Tuning an antibody against selenocysteine synthase

The surface this antibody covers lies at the C-terminal end of a sequence from Enterococcus hirae selenocysteine synthase. There, a helix runs into a short, acidic strand and a tail, with neighboring loops alongside. All structures and changes in binding described here are predictions, not measurements.

Target: MLSDKIENCLNRAQILAEKLKKIEQLEVSIEKDYSTVGGGTYPESLLPTYAVTVKSKQCHAEELQRRLRKGIVPVISRVKNERNYLDMRTIFEEELHQVFVSLEKIFCEEIT

Starting antibody Fv: VH: QVQLVQSGAEVKKPGASVKVSCKASGYSLFSQFVHWVRQAPGQGLEWMGRIRMYDGETKYAPRLQDRVTMTRDTSTSTVYMELSSLRSEDTAVYYCARFVKIRFRGDLALDYWGQGTTVTVSS VL: DVVMTQSPLSLPVTLGQPASISCKSSQSLVDSKGNNLLNWFQQRPGQSPRRLIYKGSNRMSGVPDRFSGSGSGTDFTLKISRVEAEDVGVYYCMQGKGGTQTFGQGTRLEIK

Predicted complex (target, then binder):
Amino acid sequence: MLSDKIENCLNRAQILAEKLKKIEQLEVSIEKDYSTVGGGTYPESLLPTYAVTVKSKQCHAEELQRRLRKGIVPVISRVKNERNYLDMRTIFEEELHQVFVSLEKIFCEEIT
Amino acid sequence: QVQLVQSGAEVKKPGASVKVSCKASGYSLFSQFVHWVRQAPGQGLEWMGRIRMYDGETKYAPRLQDRVTMTRDTSTSTVYMELSSLRSEDTAVYYCARFVKIRFRGDLALDYWGQGTTVTVSS
Amino acid sequence: DVVMTQSPLSLPVTLGQPASISCKSSQSLVDSKGNNLLNWFQQRPGQSPRRLIYKGSNRMSGVPDRFSGSGSGTDFTLKISRVEAEDVGVYYCMQGKGGTQTFGQGTRLEIK
Repeated sequence: MLSDKIENCLNRAQILAEKLKKIEQLEVSIEKDYSTVGGGTYPESLLPTYAVTVKSKQCHAEELQRRLRKGIVPVISRVKNERNYLDMRTIFEEELHQVFVSLEKIFCEEIT
Repeated sequence: QVQLVQSGAEVKKPGASVKVSCKASGYSLFSQFVHWVRQAPGQGLEWMGRIRMYDGETKYAPRLQDRVTMTRDTSTSTVYMELSSLRSEDTAVYYCARFVKIRFRGDLALDYWGQGTTVTVSS
Repeated sequence: DVVMTQSPLSLPVTLGQPASISCKSSQSLVDSKGNNLLNWFQQRPGQSPRRLIYKGSNRMSGVPDRFSGSGSGTDFTLKISRVEAEDVGVYYCMQGKGGTQTFGQGTRLEIK
């Protein structure tokens, strides 16, 4: 995490954003942001990152955050300006598909 | 708009296998199952099984479980249904389908069906 | 192994009159939440099947209100209050309990 290049964060952001645009209910963008380094050792360290941000007209950002946290595979987001921010410094390439599936499941279910 | 496009008609001999594809275009529904349903000429509907795109989890109708295999390719948003040891009774139109309810929009329930694939098994 | 039995298998009806189709399941279709996992499908001549009813009594979007489903447990009924020419086709019940699905034999509705 600390050694990850900002360019890699952007690459993962681009991949995830293209996946998330396939969810009709979501408005998707990419923004520059800063990560606060977890673990308490560097509480004042801010690392440049990219975030994939999402907004739904049908589901408020706080409710979407709650549902993402409570999923089978929890997804952590920050809420700012009525959007959910997915920090790409903390979401690795092998996790991108599962993040997409977790978001898709919030907006669709099976008819049984 | 979601659309399910299936592979073309097939003619097979008894004892052979057939593999039918179903490709999603438009929005992808990776968290949902793709179902396979077949219909022999002049007969009713028979559910064959289902597969989930993101993890490949399958469940098959007990009557077919020994002969049916469903797989998927996540990079192309395509599912496959393979039926082995074909018999003349397997002559049918084969459909893929998705059965979804859109949340937060007043329980909007939507079914998507492929166009159907005719498989003919004859000597 | 859930067996679904429809009656009648052939149903001639006069235009404007009601129609009623019965579906019986060999096992209860009630799930742990109390839902009846019973569906009704319509297949018009030359067309793909179309779901009319889910969870025993809920109409799909765009289905006219002359179609209604009722019943619970093992006994279910589809009613058409006033049959129209466009209602010609075959009607199937289908159970969705336990992650498998089973269609009934079908009921062919025809205009006298």

Numbering is sequential along each chain, and residues without a heavy-chain or light-chain label belong to the target. Initially, CDR-H1 lies along the helix and strand from H97 to E110, CDR-H3 pairs with the backbone of F107, E109 and I111, and the light chain meets I111 and T112.

The first mutant, heavy-chain F30E + light-chain N39L + light-chain G96F, ranks far worse than the start. Originally, heavy-chain F30 rests against H97 and F100, light-chain N39 hydrogen bonds to the T112 backbone, and light-chain G96 grazes T112. The mutant cannot be placed reliably, so lost aromatic packing, a missing hydrogen bond and crowding at the tail are only possible explanations.

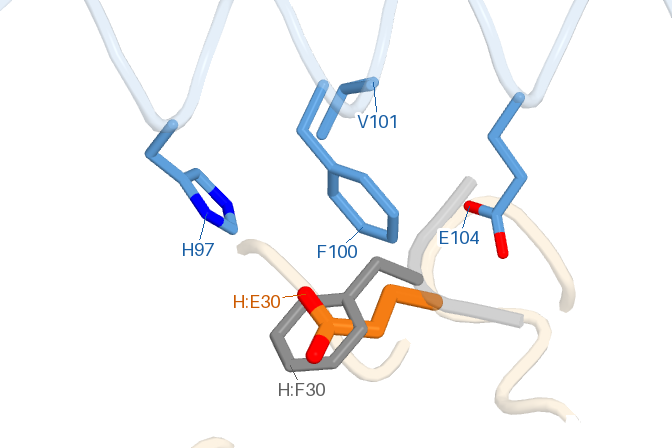
Heavy-chain F30E near H97, F100, V101 and E104, with the old side chain gray, the new one orange and target residues blue. Only one of the repeated predictions is pictured each time, with dashes for its possible hydrogen bonds; the description keeps to bonds found in a majority of the models.

Heavy-chain S31D + F104Y comes out far behind in the prediction. Heavy-chain S31 normally hydrogen bonds to E104, while heavy-chain F104 nestles among Q58, C59, R67, I106 and F107. Aspartate could repel E104, and tyrosine's hydroxyl might fit poorly, but there is no dependable structure for checking either idea.

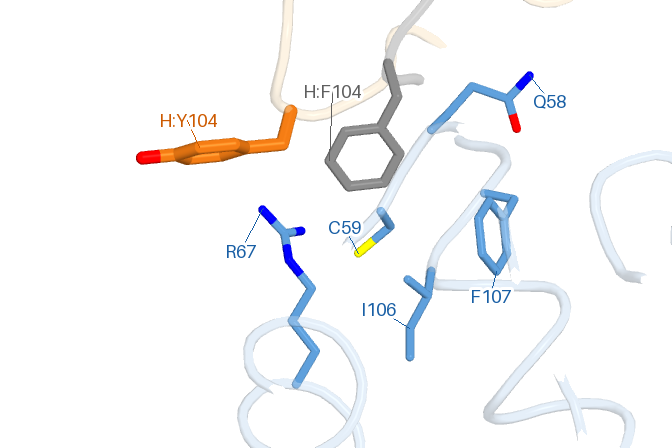
Heavy-chain F104Y, overlaid on the earlier design's pose, among Q58, C59, R67, I106 and F107.

With heavy-chain I102M + R103A, predicted binding is essentially unchanged. Methionine settles against C108, which isoleucine only brushes. Alanine keeps the backbone pairing with F107 but gives up arginine's contact with E109 and its hydrogen bonds to the K105 and I106 backbones. It also removes a positive charge near R67, so gains and losses may cancel. The start remains the running best.

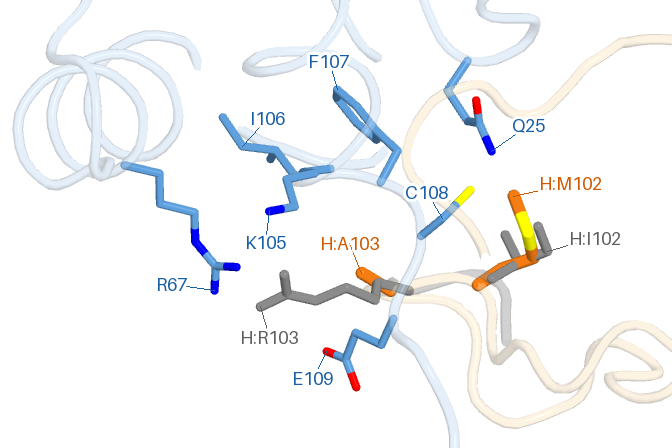
Heavy-chain I102M + R103A with Q25, R67 and the stretch from K105 to E109.

Heavy-chain Q32L + R105Q ranks better and becomes the running best. In CDR-H1, leucine trades glutamine's hydrogen bonds to the C108 and E110 backbones for packing along C108, E109 and E110. Even glutamates have nonpolar stems, which may suit it. Heavy-chain position 105 stays peripheral, while heavy-chain R103 gains a salt bridge to E109. Either substitution could be responsible, and both carry forward.

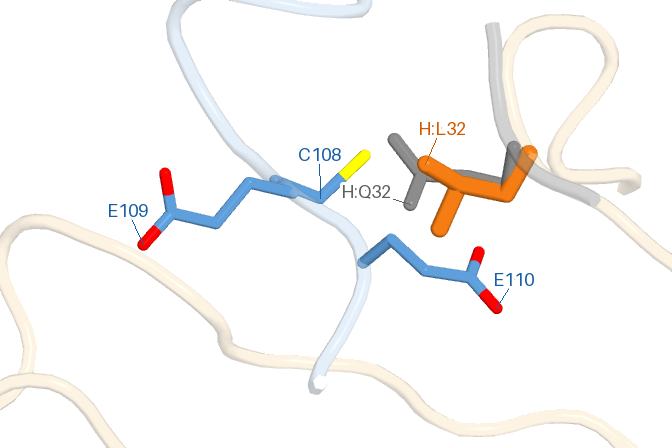
Heavy-chain Q32L beside C108, E109 and E110.

Heavy-chain L29K ranks level with the running best and is not kept. Like leucine, lysine only skims E104 and C108, and it forms no salt bridge despite also approaching E24. Nearby, heavy-chain Y27 exchanges packing against E24 for a hydrogen bond to E104, apparently an even trade.

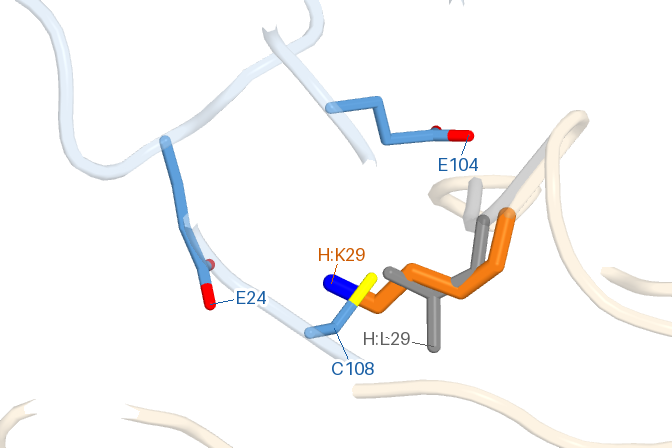
Heavy-chain L29K near E24, E104 and C108.

With heavy-chain F99E, the modelled interaction gets weaker. Glutamate lies against I111, but the backbone hydrogen bond that phenylalanine makes with that residue disappears. Contact with C108 also passes from heavy-chain L32 to heavy-chain V100. A negative charge so near the acidic strand may disturb how CDR-H3 lines up with it.

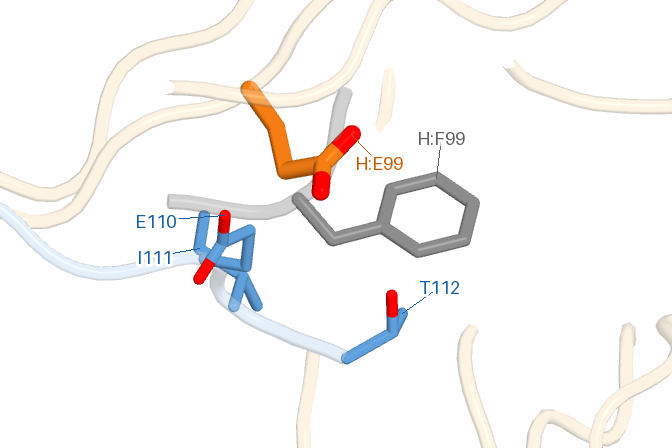
Heavy-chain F99E alongside E110, I111 and T112.

Heavy-chain F33Y is computed to be neutral and is left behind. Either residue leans on E110 and hydrogen bonds to it through the antibody backbone, so the added hydroxyl seems to have little to do. Closer contact between heavy-chain Q105 and Q58 brings no evident benefit.

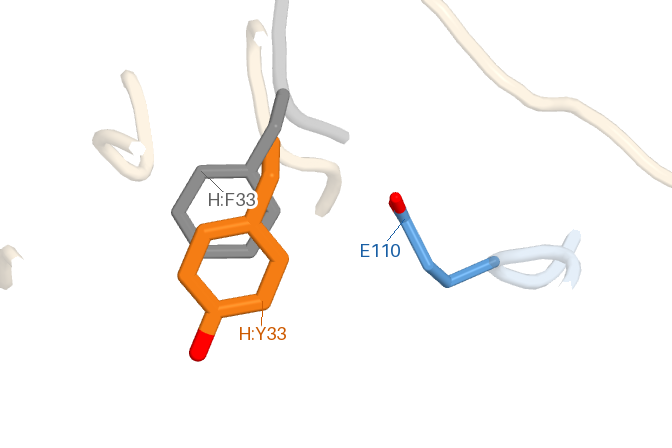
Heavy-chain F33Y next to E110.

Heavy-chain F30K + heavy-chain F104W + light-chain G96P is expected to reduce affinity sharply. Lysine retains the backbone hydrogen bond to E104 but loses the packing against F100. Tryptophan still meets Q58 and F107 but no longer C59, R67 or I106, perhaps because it is too bulky to sit as phenylalanine does. Proline gains contact with T112. The lost packing is a plausible cause, though no single substitution can be blamed.

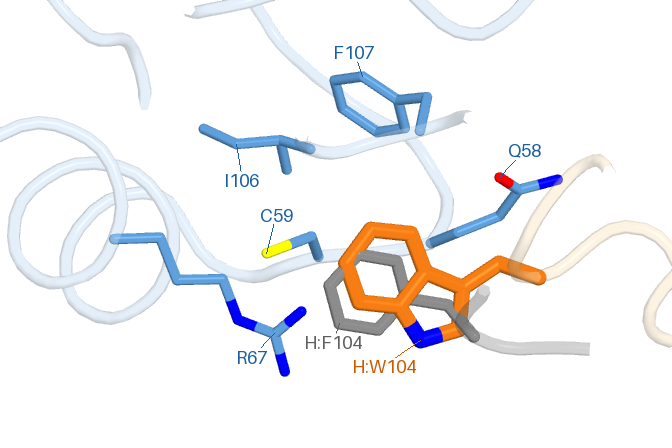
Heavy-chain F104W among Q58, C59, R67, I106 and F107.

Heavy-chain V100Y makes little difference to the prediction and is not adopted. Valine has only glancing contact with C108, E109 and I111, and the larger tyrosine adds just a light touch on E110, suggesting that extra bulk finds nothing to fill here. Light-chain L37 also loses its packing against T112.

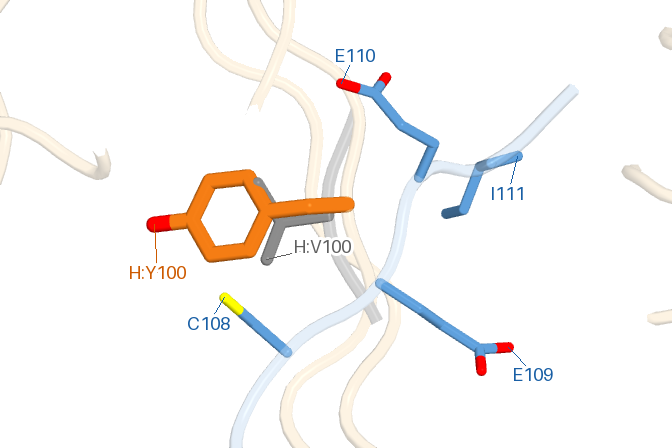
Heavy-chain V100Y along the stretch from C108 to I111.

Heavy-chain L32P is computed to be strongly unfavorable. Leucine lines C108, E109 and E110, whereas the proline mutant yields no trustworthy binding arrangement. Proline restricts the backbone and lacks an amide hydrogen, so it may distort CDR-H1 as well as removing leucine's packing.

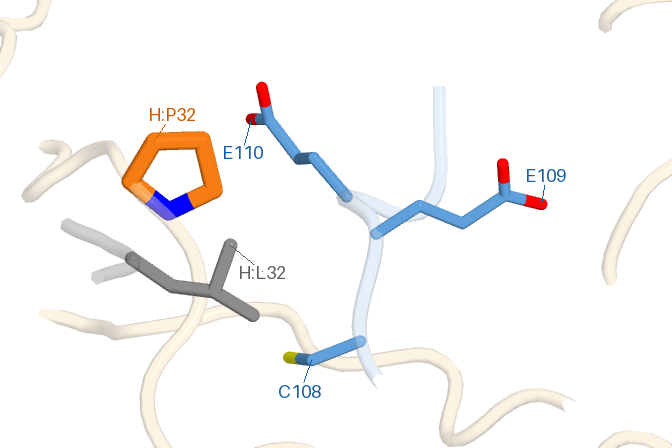
Heavy-chain L32P beside C108, E109 and E110.

Heavy-chain L29F comes out ahead in the prediction and joins the running best. Where leucine hardly reaches E104 and C108, phenylalanine sits against C108. A broad nonpolar ring seems to close a gap that both leucine and lysine leave open. The gain comes even though heavy-chain R52 moves near the similarly charged K105 and light-chain L37 loses its packing against T112.

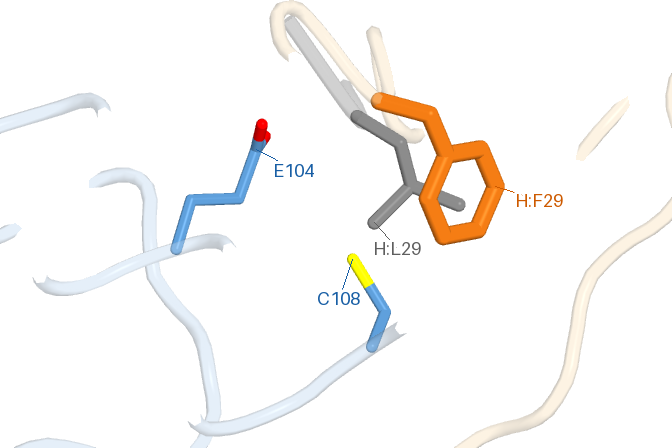
Heavy-chain L29F near E104 and C108.

Heavy-chain Y27Q + S31V + I102L is expected to enhance affinity, making it the new running best. Valine gives up serine's side-chain hydrogen bond to E104, keeps the backbone one, and extends its packing from K105 to V101 and E104. Heavy-chain positions 27 and 102 are only loosely engaged before and after. Elsewhere, heavy-chain R103 gains a hydrogen bond to the C108 backbone, and heavy-chain R52 is no longer close to K105. Valine's fit against the helix is an appealing explanation, but it is never tested alone.

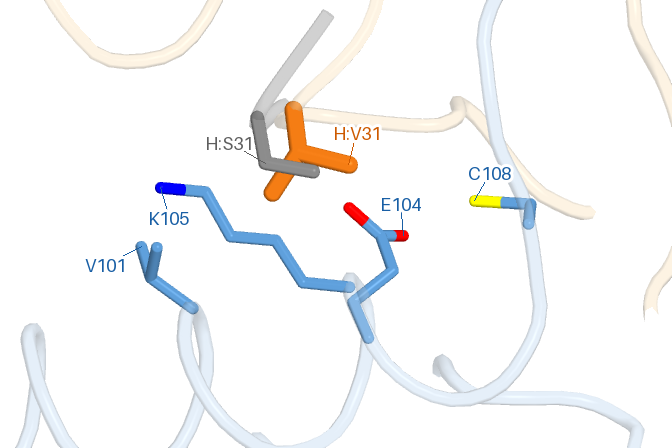
Heavy-chain S31V with V101, E104, K105 and C108.

Heavy-chain V31Y + heavy-chain F33N + light-chain M60L ranks worse. Tyrosine keeps valine's contacts except the packing against E104. Asparagine adds a side-chain hydrogen bond to E110, while leucine fails to maintain methionine's contact with I111. Heavy-chain L32 loses its packing against C108, and heavy-chain R103 its hydrogen bond to that residue. These losses appear to outweigh the gains, which include a hydrogen bond from heavy-chain Y54 to Q98.

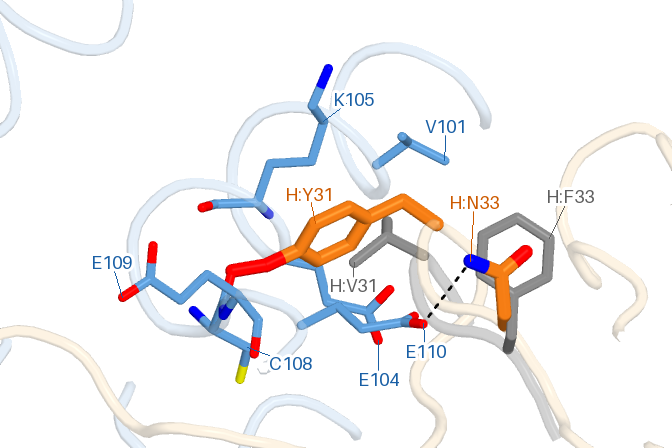
Heavy-chain V31Y + F33N with V101, E104, K105, C108, E109 and E110.

With heavy-chain V31Y + F104V, the modelled interaction gets much weaker. Tyrosine again loses packing against E104. The small valine in CDR-H3 reaches only Q58, giving up C59, R67, I106 and F107. Removing the ring probably contributes to the large drop, although the two substitutions cannot be separated.

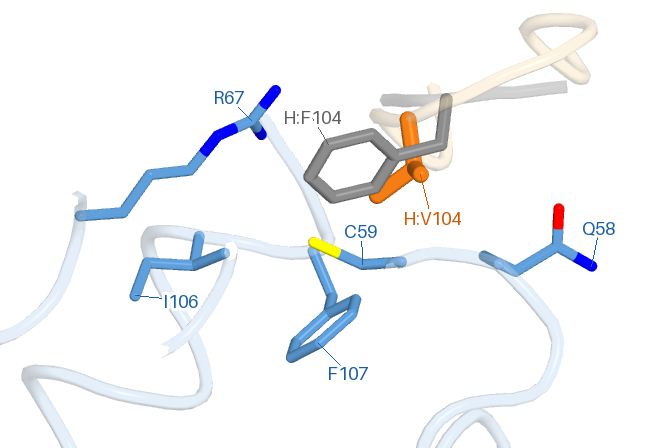
Heavy-chain F104V among Q58, C59, R67, I106 and F107.

The best design overall carries heavy-chain Y27Q + L29F + S31V + Q32L + I102L + R105Q, with the light chain unchanged. It ranks far better than the start, and its interface is predicted with confidence.

Final antibody Fv: VH: QVQLVQSGAEVKKPGASVKVSCKASGQSFFVLFVHWVRQAPGQGLEWMGRIRMYDGETKYAPRLQDRVTMTRDTSTSTVYMELSSLRSEDTAVYYCARFVKLRFQGDLALDYWGQGTTVTVSS VL: DVVMTQSPLSLPVTLGQPASISCKSSQSLVDSKGNNLLNWFQQRPGQSPRRLIYKGSNRMSGVPDRFSGSGSGTDFTLKISRVEAEDVGVYYCMQGKGGTQTFGQGTRLEIK

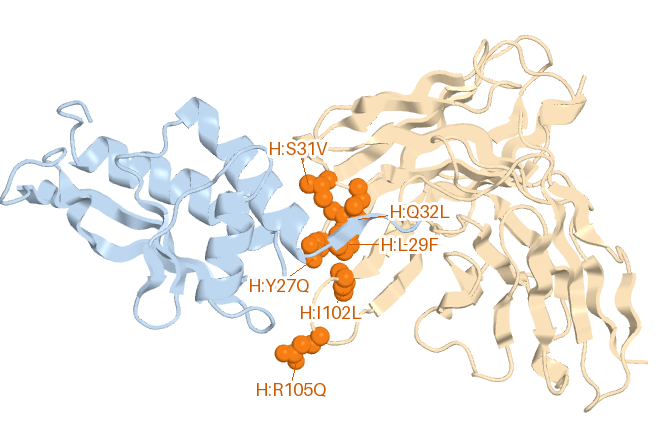
The final complex, with the target pale blue, the antibody pale orange and side chains that differ from the start as orange spheres.

Against this target, the predictions favor a nonpolar CDR-H1 laid over the helix and strand: heavy-chain F29 on C108, heavy-chain F30 on F100, a compact heavy-chain V31 against V101, E104 and K105, and heavy-chain L32 along C108 to E110. Either phenylalanine or tyrosine serves at heavy-chain position 33.

In CDR-H3, they favor backbone pairing through heavy-chain positions 99, 101 and 103, with heavy-chain F104 seated beside I106 and F107. Heavy-chain K101 and R103 complement the charge of E109, though the arginine appears replaceable in the starting design. At the tail, the best design retains light-chain M60 against I111 and light-chain N39 bonded to T112.

The clearest things to avoid are proline at heavy-chain position 32 and glutamate at heavy-chain position 99. Charges at heavy-chain position 30, aspartate or tyrosine at heavy-chain position 31, and replacements for heavy-chain F104 also occur only in mutants that rank worse, though always alongside other substitutions.